The target is a bacterial arsenite methyltransferase.

Target sequence: MRLELKEDSSVLEVGPGPGYFSIPIAKRLQTGRLVLADIQQEMLEYARKRIQKKRIENVDYYLCDGKKIDLQDESFDRIFMVTVIGEIENKQDYIREFYRLMKKDGIISISELAGDPDKLTISEVKDLFENSGFEFYKIYGNDKNYTINFVKK

Starting minibinder: MRRLRRLSKRIRRKLKRLYQMFRALGLTIREFAEVFFEVPPKKNKEEIKELLEDIPLSEKDRKFIEKLIEERQ

In silico complex, binder last:
Amino acid sequence: MRLELKEDSSVLEVGPGPGYFSIPIAKRLQTGRLVLADIQQEMLEYARKRIQKKRIENVDYYLCDGKKIDLQDESFDRIFMVTVIGEIENKQDYIREFYRLMKKDGIISISELAGDPDKLTISEVKDLFENSGFEFYKIYGNDKNYTINFVKK
Amino acid sequence: MRRLRRLSKRIRRKLKRLYQMFRALGLTIREFAEVFFEVPPKKNKEEIKELLEDIPLSEKDRKFIEKLIEERQ
């Protein structure tokens, strides 16, 4: 498991879409919680219906306005996004928000896959996150398909 | 036949991408299989096996998914 989850982790998923990954992540968080953040209300509603149908109760939903994430400082052990970072217009502003939101020693995980038109390279993601105070931790894969993890020290 | 092959190809691409996303997070084949059953439409056994052909599954994992499909029909 590349997120290095604990059962009591507080996790933020950015851009969950229909919630395909949200379900197995939430099931792994037996005493923890998952927050789904998306700019699209309809996507959050699709995810909510799917998750409720599975009787999963440890998930909260946050509708973003595209500028800030008005959630409490240092409240997440993990933040992750799959094929999302390239779609964010104000990347540095949002990465600053992720830094604020993450607990000390927390992990942020960025995944990109081949075929995504907004896909960033490993170097581009490293530059963005290291310039915002994150420290490189681990990488899986290569420029075609990768997951890269950073830590907040 | 050709129409069926074309629809299957589109769905196979979607399933392969979904599998790659699960792999990107290091999620398990069981976790992927559980989401797989929520992807409509319903298919007969041969069509379901064809849908799995493009996913780089081990023989063990393929048999696991195929068994779950049989149990749910």

All structures and binding outcomes here are computed predictions, with no measurements behind them.

If the binder carried Ala24Pro/Val35Lys, would it bind more strongly? Its Ala24 backbone hydrogen-bonds to target Arg2 and Thr147, and its Val35 rests against target Tyr20. No, predicted binding weakens greatly, and no reliable complex emerges. Proline may distort the first helix, or lysine may suit the aromatic contact poorly. The starting design remains the template, the best design so far and the basis of the next mutant.

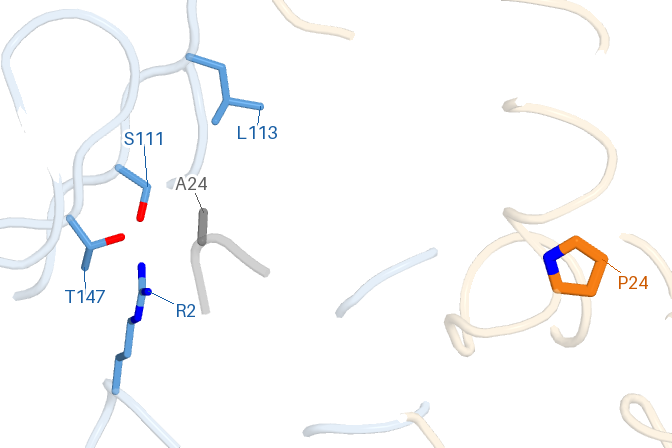
Ala24Pro is laid onto the template's pose near target Arg2 and Thr147, with the old side chain gray, the new one orange and target residues blue. Only one of the repeated predictions is pictured each time, with dashes for its possible hydrogen bonds; the description keeps to bonds found in a majority of the models.

How does Met21Gln affect recognition of the target? Binder Met21 sits in the first helix, against target Phe21, Val82 and Leu113. Predicted recognition improves, and this mutant becomes the template. Glutamine keeps those neighbours, while binder Arg17 gains a salt bridge to target Asp116, and binder Lys14 meets target Tyr20 as binder Phe22 leaves it. The benefit may come from this resettling of the helix.

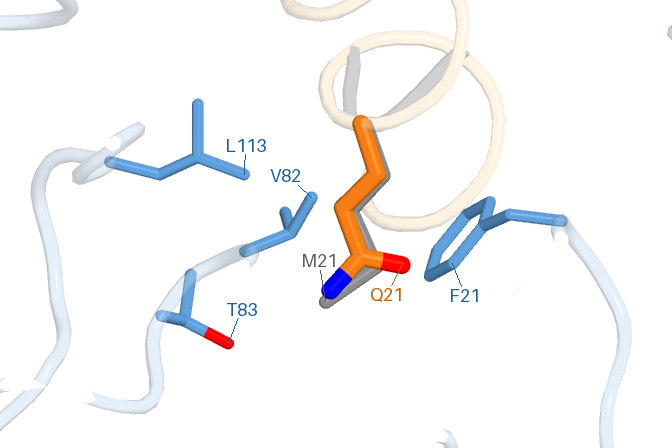
Met21Gln is shown with target Phe21, Val82, Thr83 and Leu113.

Should Gln20Leu/Ala24Val/Leu27Phe/Leu68Met bind worse than the template? Binder Gln20 grazes target Leu113, Ala24 bonds through its backbone, loop residue Leu27 touches target Met1 and Pro24, and Leu68 has no lasting contact. No, it should bind better, and all four mutations are carried forward. Leu20 now lies against target Leu113, Val24 adds target Leu113 and Tyr146, and Phe27 extends to target Phe21 and Ile25. Fuller coverage of nonpolar surface probably helps, though no single mutation can take the credit.

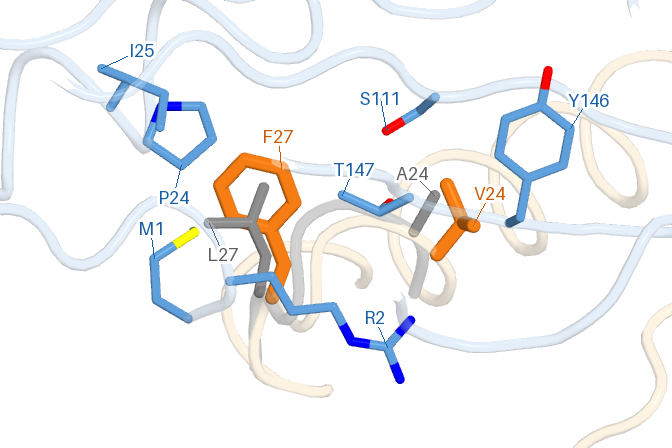
Ala24Val/Leu27Phe is shown with target Met1, Pro24, Ile25 and Tyr146.

Does Lys14Tyr/Gln21Glu/Gly26Ala/Phe27Ile gain or lose affinity? Binder Lys14 hydrogen-bonds to target Tyr20, Gln21 and Phe27 both touch target Phe21, and Gly26 skims the target's N-terminus. It loses much of its predicted affinity and finds no dependable placement. A charge among nonpolar groups, or a loop deprived of flexible glycine, could be responsible.

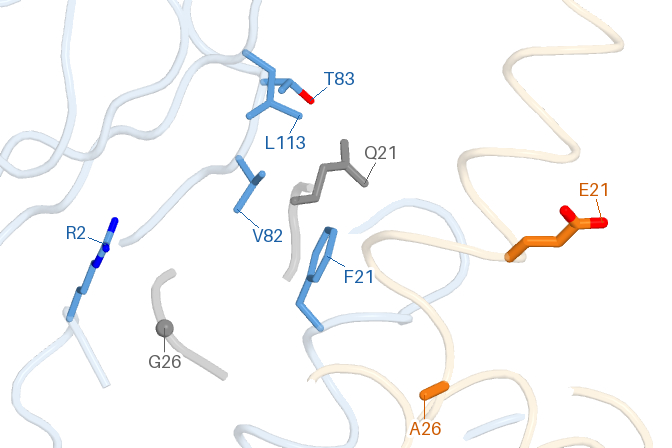
Gln21Glu/Gly26Ala is laid onto the template's pose near target Arg2, Phe21 and Val82.

Does Leu18Lys reduce binding? Binder Leu18, in the first helix, leans on target Tyr20. Yes, it reduces predicted binding. Lysine still reaches the ring, but the binder loses its salt bridge to target Asp116, and its Leu20 and Gln21 leave target Leu113 and Val82 respectively. A charged replacement seems to seat the helix less well.

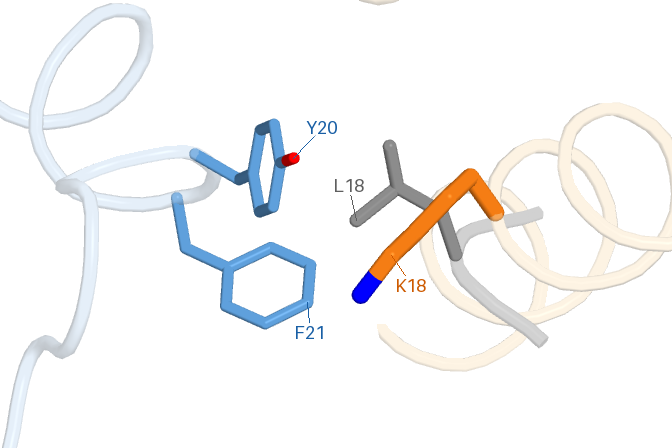
Leu18Lys is shown with target Tyr20 and Phe21.

Would Leu18Thr/Arg23Phe/Leu25Met/Glu31Gln strengthen binding? Binder Leu18 touches target Tyr20, Arg23 brushes target Arg2, Leu25 nestles against target Phe80 and Val82, and Glu31 pairs with target Arg28. No, computed binding weakens sharply, leaving no trustworthy structure. Reshaping nonpolar contacts while removing a salt bridge may be too much, but the effects cannot be separated.

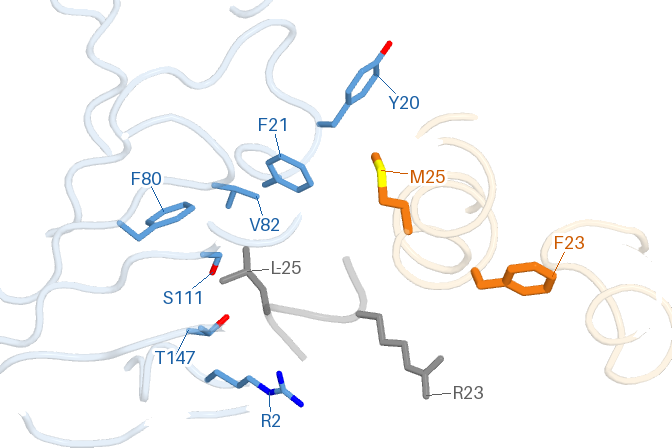
Arg23Phe/Leu25Met is laid onto the template's pose near target Arg2, Phe80 and Val82.

What does Gly26Ile/Phe27Leu do to recognition? In the binder's loop, Gly26 makes only glancing contact, while Phe27 covers target Met1, Phe21, Pro24 and Ile25. Predicted recognition suffers badly, and the binder's position becomes uncertain. Earlier designs accommodate leucine at 27, so suspicion falls on the loss of glycine, which can adopt backbone angles that isoleucine resists.

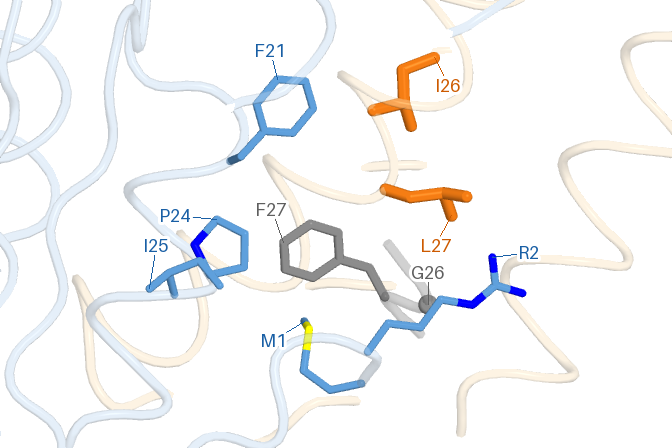
Gly26Ile/Phe27Leu is laid onto the template's pose near target Met1, Phe21, Pro24 and Ile25.

Should we expect weaker binding from Lys14Trp/Leu20Gly/Leu25Ala/Glu34Asp? Binder Lys14 and Leu20 touch target Tyr20 and Leu113 respectively, Leu25 meets target Phe80 and Val82, and Glu34 pairs with target Lys27. Yes, it is predicted to bind worse than the template. Trp14 stays on the tyrosine, but Gly20 and Ala25 hardly reach the target and Asp34 loses the salt bridge. The shorter side chains probably leave gaps.

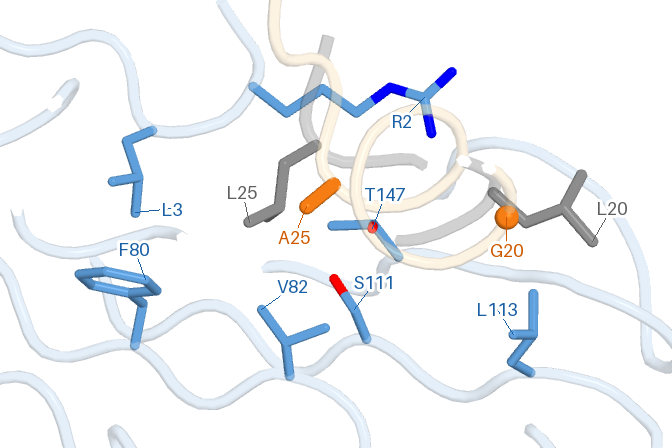
Leu20Gly/Leu25Ala is shown with target Phe80, Val82 and Leu113.

Does Glu34Asn gain or lose affinity? Binder Glu34, in the second helix, forms a salt bridge with target Lys27. It loses a great deal of predicted affinity, and no convincing complex forms. Asparagine is shorter and neutral, so this lone mutation suggests that a negative charge reaching the lysine matters.

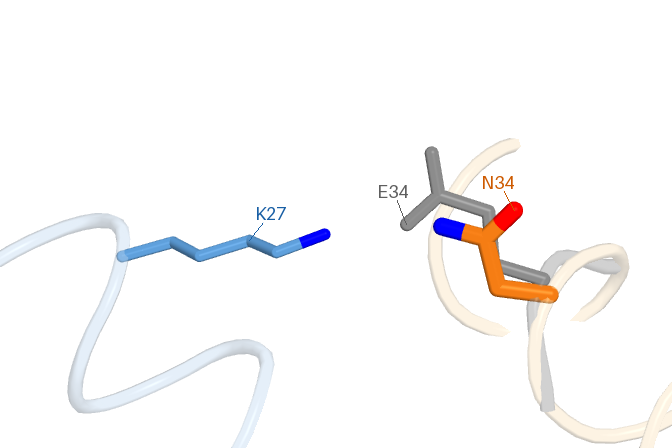
Glu34Asn is laid onto the template's pose beside target Lys27.

Does Gln21Arg/Val35Leu reduce binding? Binder Gln21 lies among target Phe21, Val82 and Leu113, and Val35 touches target Tyr20. Yes, modelled binding drops steeply. Both replacements keep those contacts, and Arg21 even hydrogen-bonds to target Thr83, but binder Glu34 and Val39 part from target Lys27 and Tyr20. A partly buried charge or a displaced second helix may outweigh the new bond.

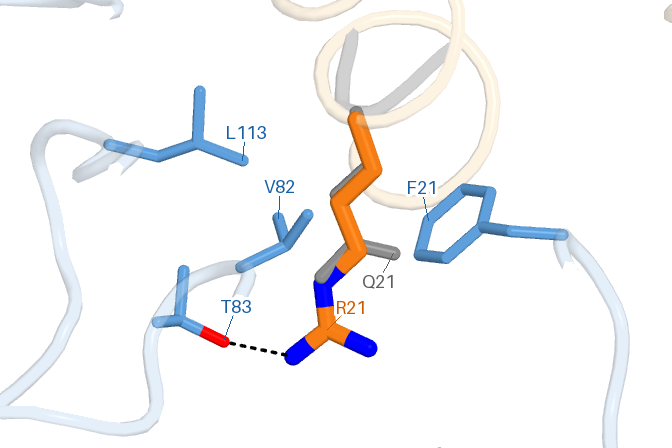
Gln21Arg is shown with target Phe21, Val82, Thr83 and Leu113.

If the binder carried Gln21Lys/Val24Pro, would it hold more tightly? Its Gln21 and Val24 both touch target Leu113, and Val24 also meets target Tyr146. No, predicted binding becomes far weaker. Lys21 keeps glutamine's neighbours, and the proline keeps the backbone hydrogen bonds but trades target Leu113 and Tyr146 for Thr147. Lost packing, helix strain and charge burial are all plausible costs.

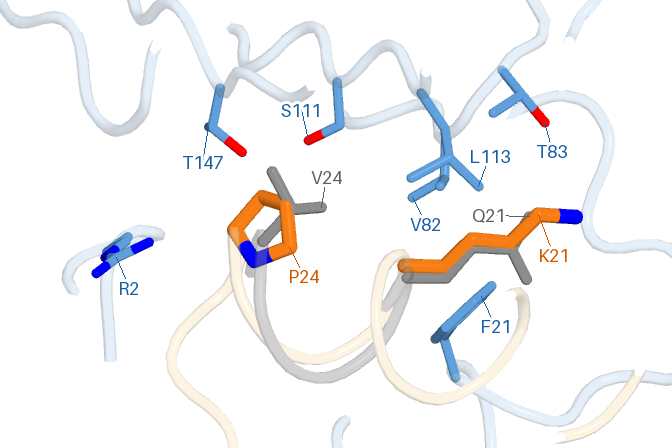
Gln21Lys/Val24Pro is shown with target Phe21, Val82, Leu113 and Thr147.

How does recognition respond to Gln21Asn/Val24Ala/Thr28Leu/Glu38Asp? Binder Gln21 and Val24 share target Leu113, Thr28 grazes target Arg28, and Glu38 pairs with target Arg50 and Lys54. Computed recognition suffers greatly, with no reliable arrangement to inspect. Three of the mutations shorten contacting side chains, so lost reach is a possible cause.

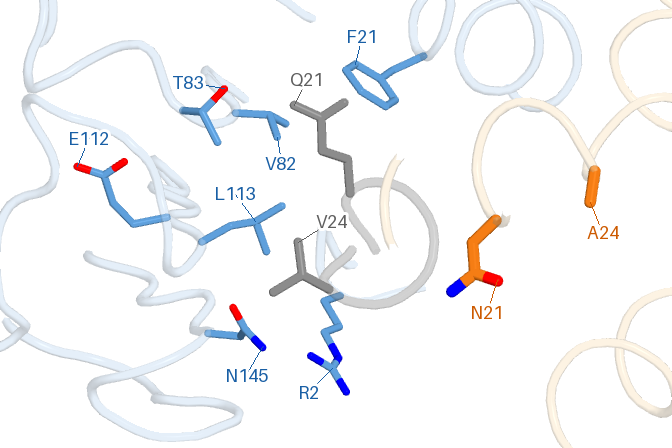
Gln21Asn/Val24Ala is laid onto the template's pose near target Phe21, Val82 and Leu113.

Should Glu31Gln/Glu34Gln bind worse than the template? These binder glutamates pair with target Arg28 and Lys27 respectively. Yes, it is expected to bind far worse. Gln31 still rests on target Pro24, but both salt bridges disappear. Since glutamine is about the size of glutamate, charge is probably what this part of the target requires.

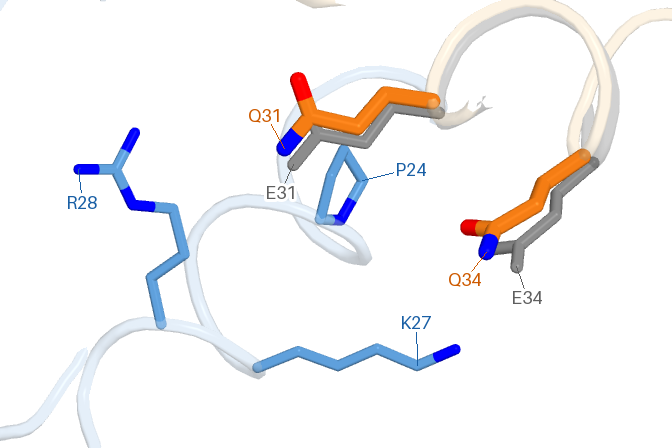
Glu31Gln/Glu34Gln is shown with target Pro24, Lys27 and Arg28.

Is affinity gained or lost with Arg17Leu/Phe22Leu/Glu31Asp/Glu34Lys? Binder Arg17, Glu31 and Glu34 pair with target Asp116, Arg28 and Lys27, while Phe22 covers target Tyr20, Phe21 and Pro24. Much predicted affinity is lost, and the binder has no clear placement. All three salt bridges are at risk, and the new lysine may repel target Lys27.

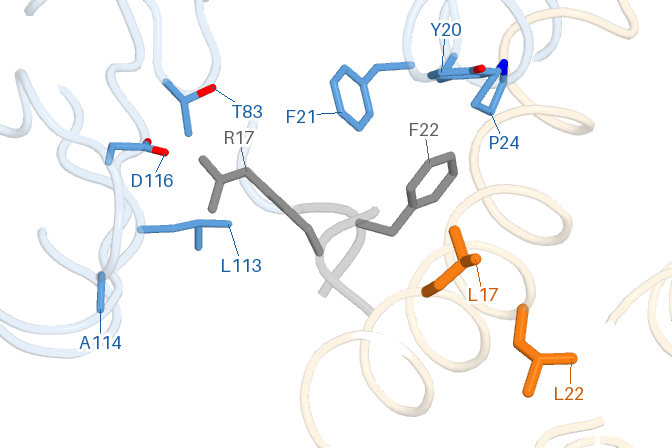
Arg17Leu/Phe22Leu is laid onto the template's pose near target Tyr20, Phe21 and Asp116.

Does Leu18Lys/Leu25Tyr/Glu31Met/Glu34Ala reduce binding? Binder Leu18 touches target Tyr20, Leu25 meets target Phe80 and Val82, and the glutamates pair with target Arg28 and Lys27. Yes, predicted binding falls severely, without a credible complex. Leu18Lys and removal of these charges are each unfavorable in earlier mutants, and tyrosine may also crowd the space that Leu25 fills.

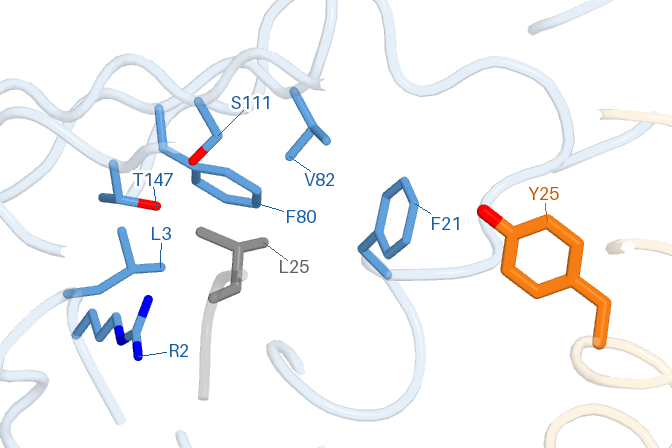
Leu25Tyr is laid onto the template's pose near target Leu3, Phe80 and Val82.

Would Phe22Trp/Leu25Val make binding stronger? Binder Phe22 spans target Tyr20, Phe21 and Pro24, while Leu25 reaches target Phe80 and Val82 and shares a backbone hydrogen bond with target Arg2. No, modelled binding is much weaker. Trp22 retains only target Phe21, and Val25 touches only target Leu3, losing the hydrogen bond. Both are still hydrophobic, which suggests that shape matters too.

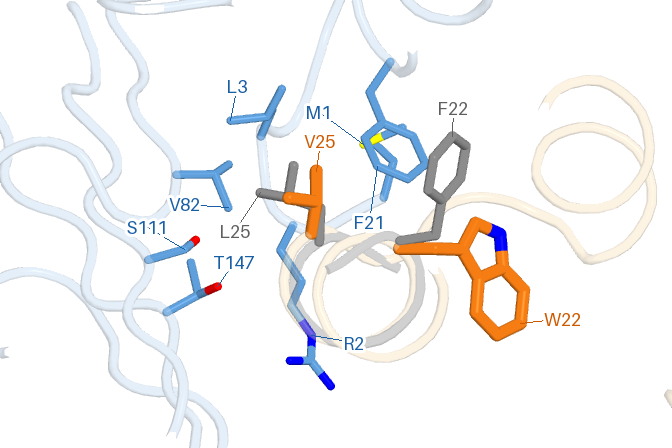
Phe22Trp/Leu25Val is shown with target Leu3, Phe21 and Val82.

What is the effect of Leu18Val on recognition? Binder Leu18 lies against the ring of target Tyr20. Predicted recognition suffers heavily. Valine touches the same ring, so the contacts do not explain the drop. Its shorter reach or lower preference for helices may contribute.

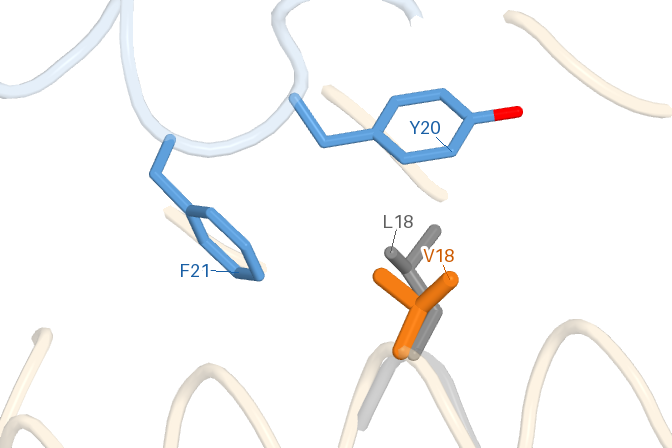
Leu18Val is shown with target Tyr20 and Phe21.

Should Arg10Lys/Val35Ile bind worse than the template? Binder Arg10 has no persistent target contact, and Val35, in the second helix, touches target Tyr20. No, it is predicted to bind better and becomes the template. Ile35 keeps the tyrosine and adds target Ile23, although binder Glu38 loses its salt bridge to target Arg50. As Lys10 makes no steady contact either, the extra packing is a plausible explanation, but neither mutation is tested alone.

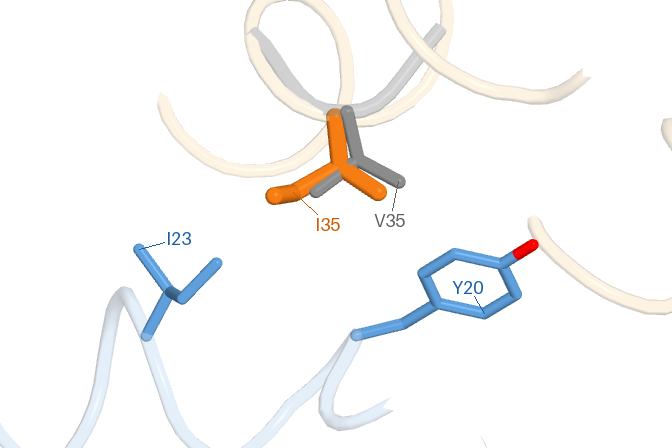
Val35Ile is shown with target Tyr20 and Ile23.

Does Gln73Asn gain or lose affinity? Gln73 ends the binder chain and has no stable contact with the target. It loses predicted affinity. Asn73 also stays clear, yet binder Arg17 and Gln21 lose hydrogen bonds to target Thr83 and Ile35 leaves target Ile23, even as the bridge to target Arg50 returns. No direct contact explains these distant shifts.

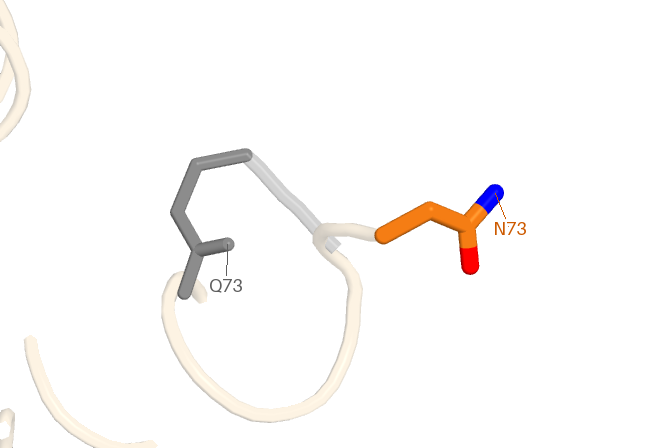
Gln73Asn is shown with the template laid onto the mutant's pose and no target residue near enough to draw.

The best design overall carries Arg10Lys/Gln20Leu/Met21Gln/Ala24Val/Leu27Phe/Val35Ile/Leu68Met. Its interface is modelled with confidence, and it is predicted to bind far better than the starting design.

Final sequence: MRRLRRLSKKIRRKLKRLYLQFRVLGFTIREFAEIFFEVPPKKNKEEIKELLEDIPLSEKDRKFIEKMIEERQ

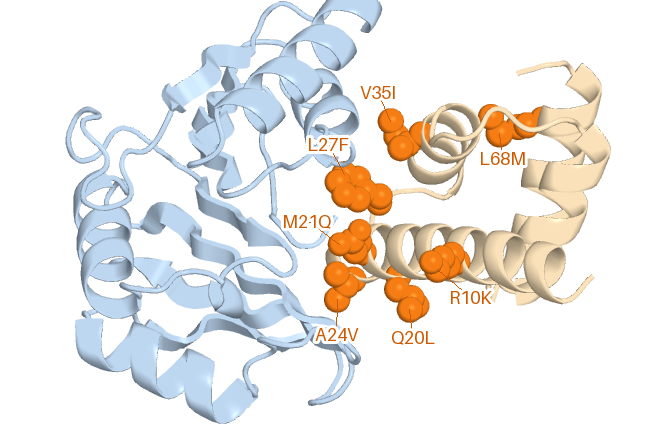
The whole final complex shows the target in pale blue and the binder in pale orange, with side chains that differ from the start as orange spheres.

Against this target, the predictions favor a closely fitted hydrophobic centre bordered by salt bridges. On the binder's first helix, that means Leu18 and Phe22 against target Tyr20 and Phe21, Leu20 and Val24 over target Leu113, and Leu25 against target Leu3, Phe80 and Val82. The backbone at binder positions 24 and 25 bonds to target Arg2. Neutral Gln21 combines packing with a hydrogen bond to target Thr83, and Arg17 pairs with target Asp116.

Beyond that helix, the favored binder keeps flexible Gly26, spreads aromatic Phe27 over target Met1, Phe21, Pro24 and Ile25, and sets Ile35 against target Tyr20 and Ile23. Its glutamates at 31, 34 and 38 face target Arg28, Lys27 and Lys54, with the clearest evidence for Glu34.

The predictions argue most directly against neutralising Glu34, alone or with Glu31, and against lysine or valine at binder position 18. On the less certain evidence of combined mutations, they also discourage a charge at 21, proline at 24, reshaped side chains at 22 and 25, and the loss of glycine at 26.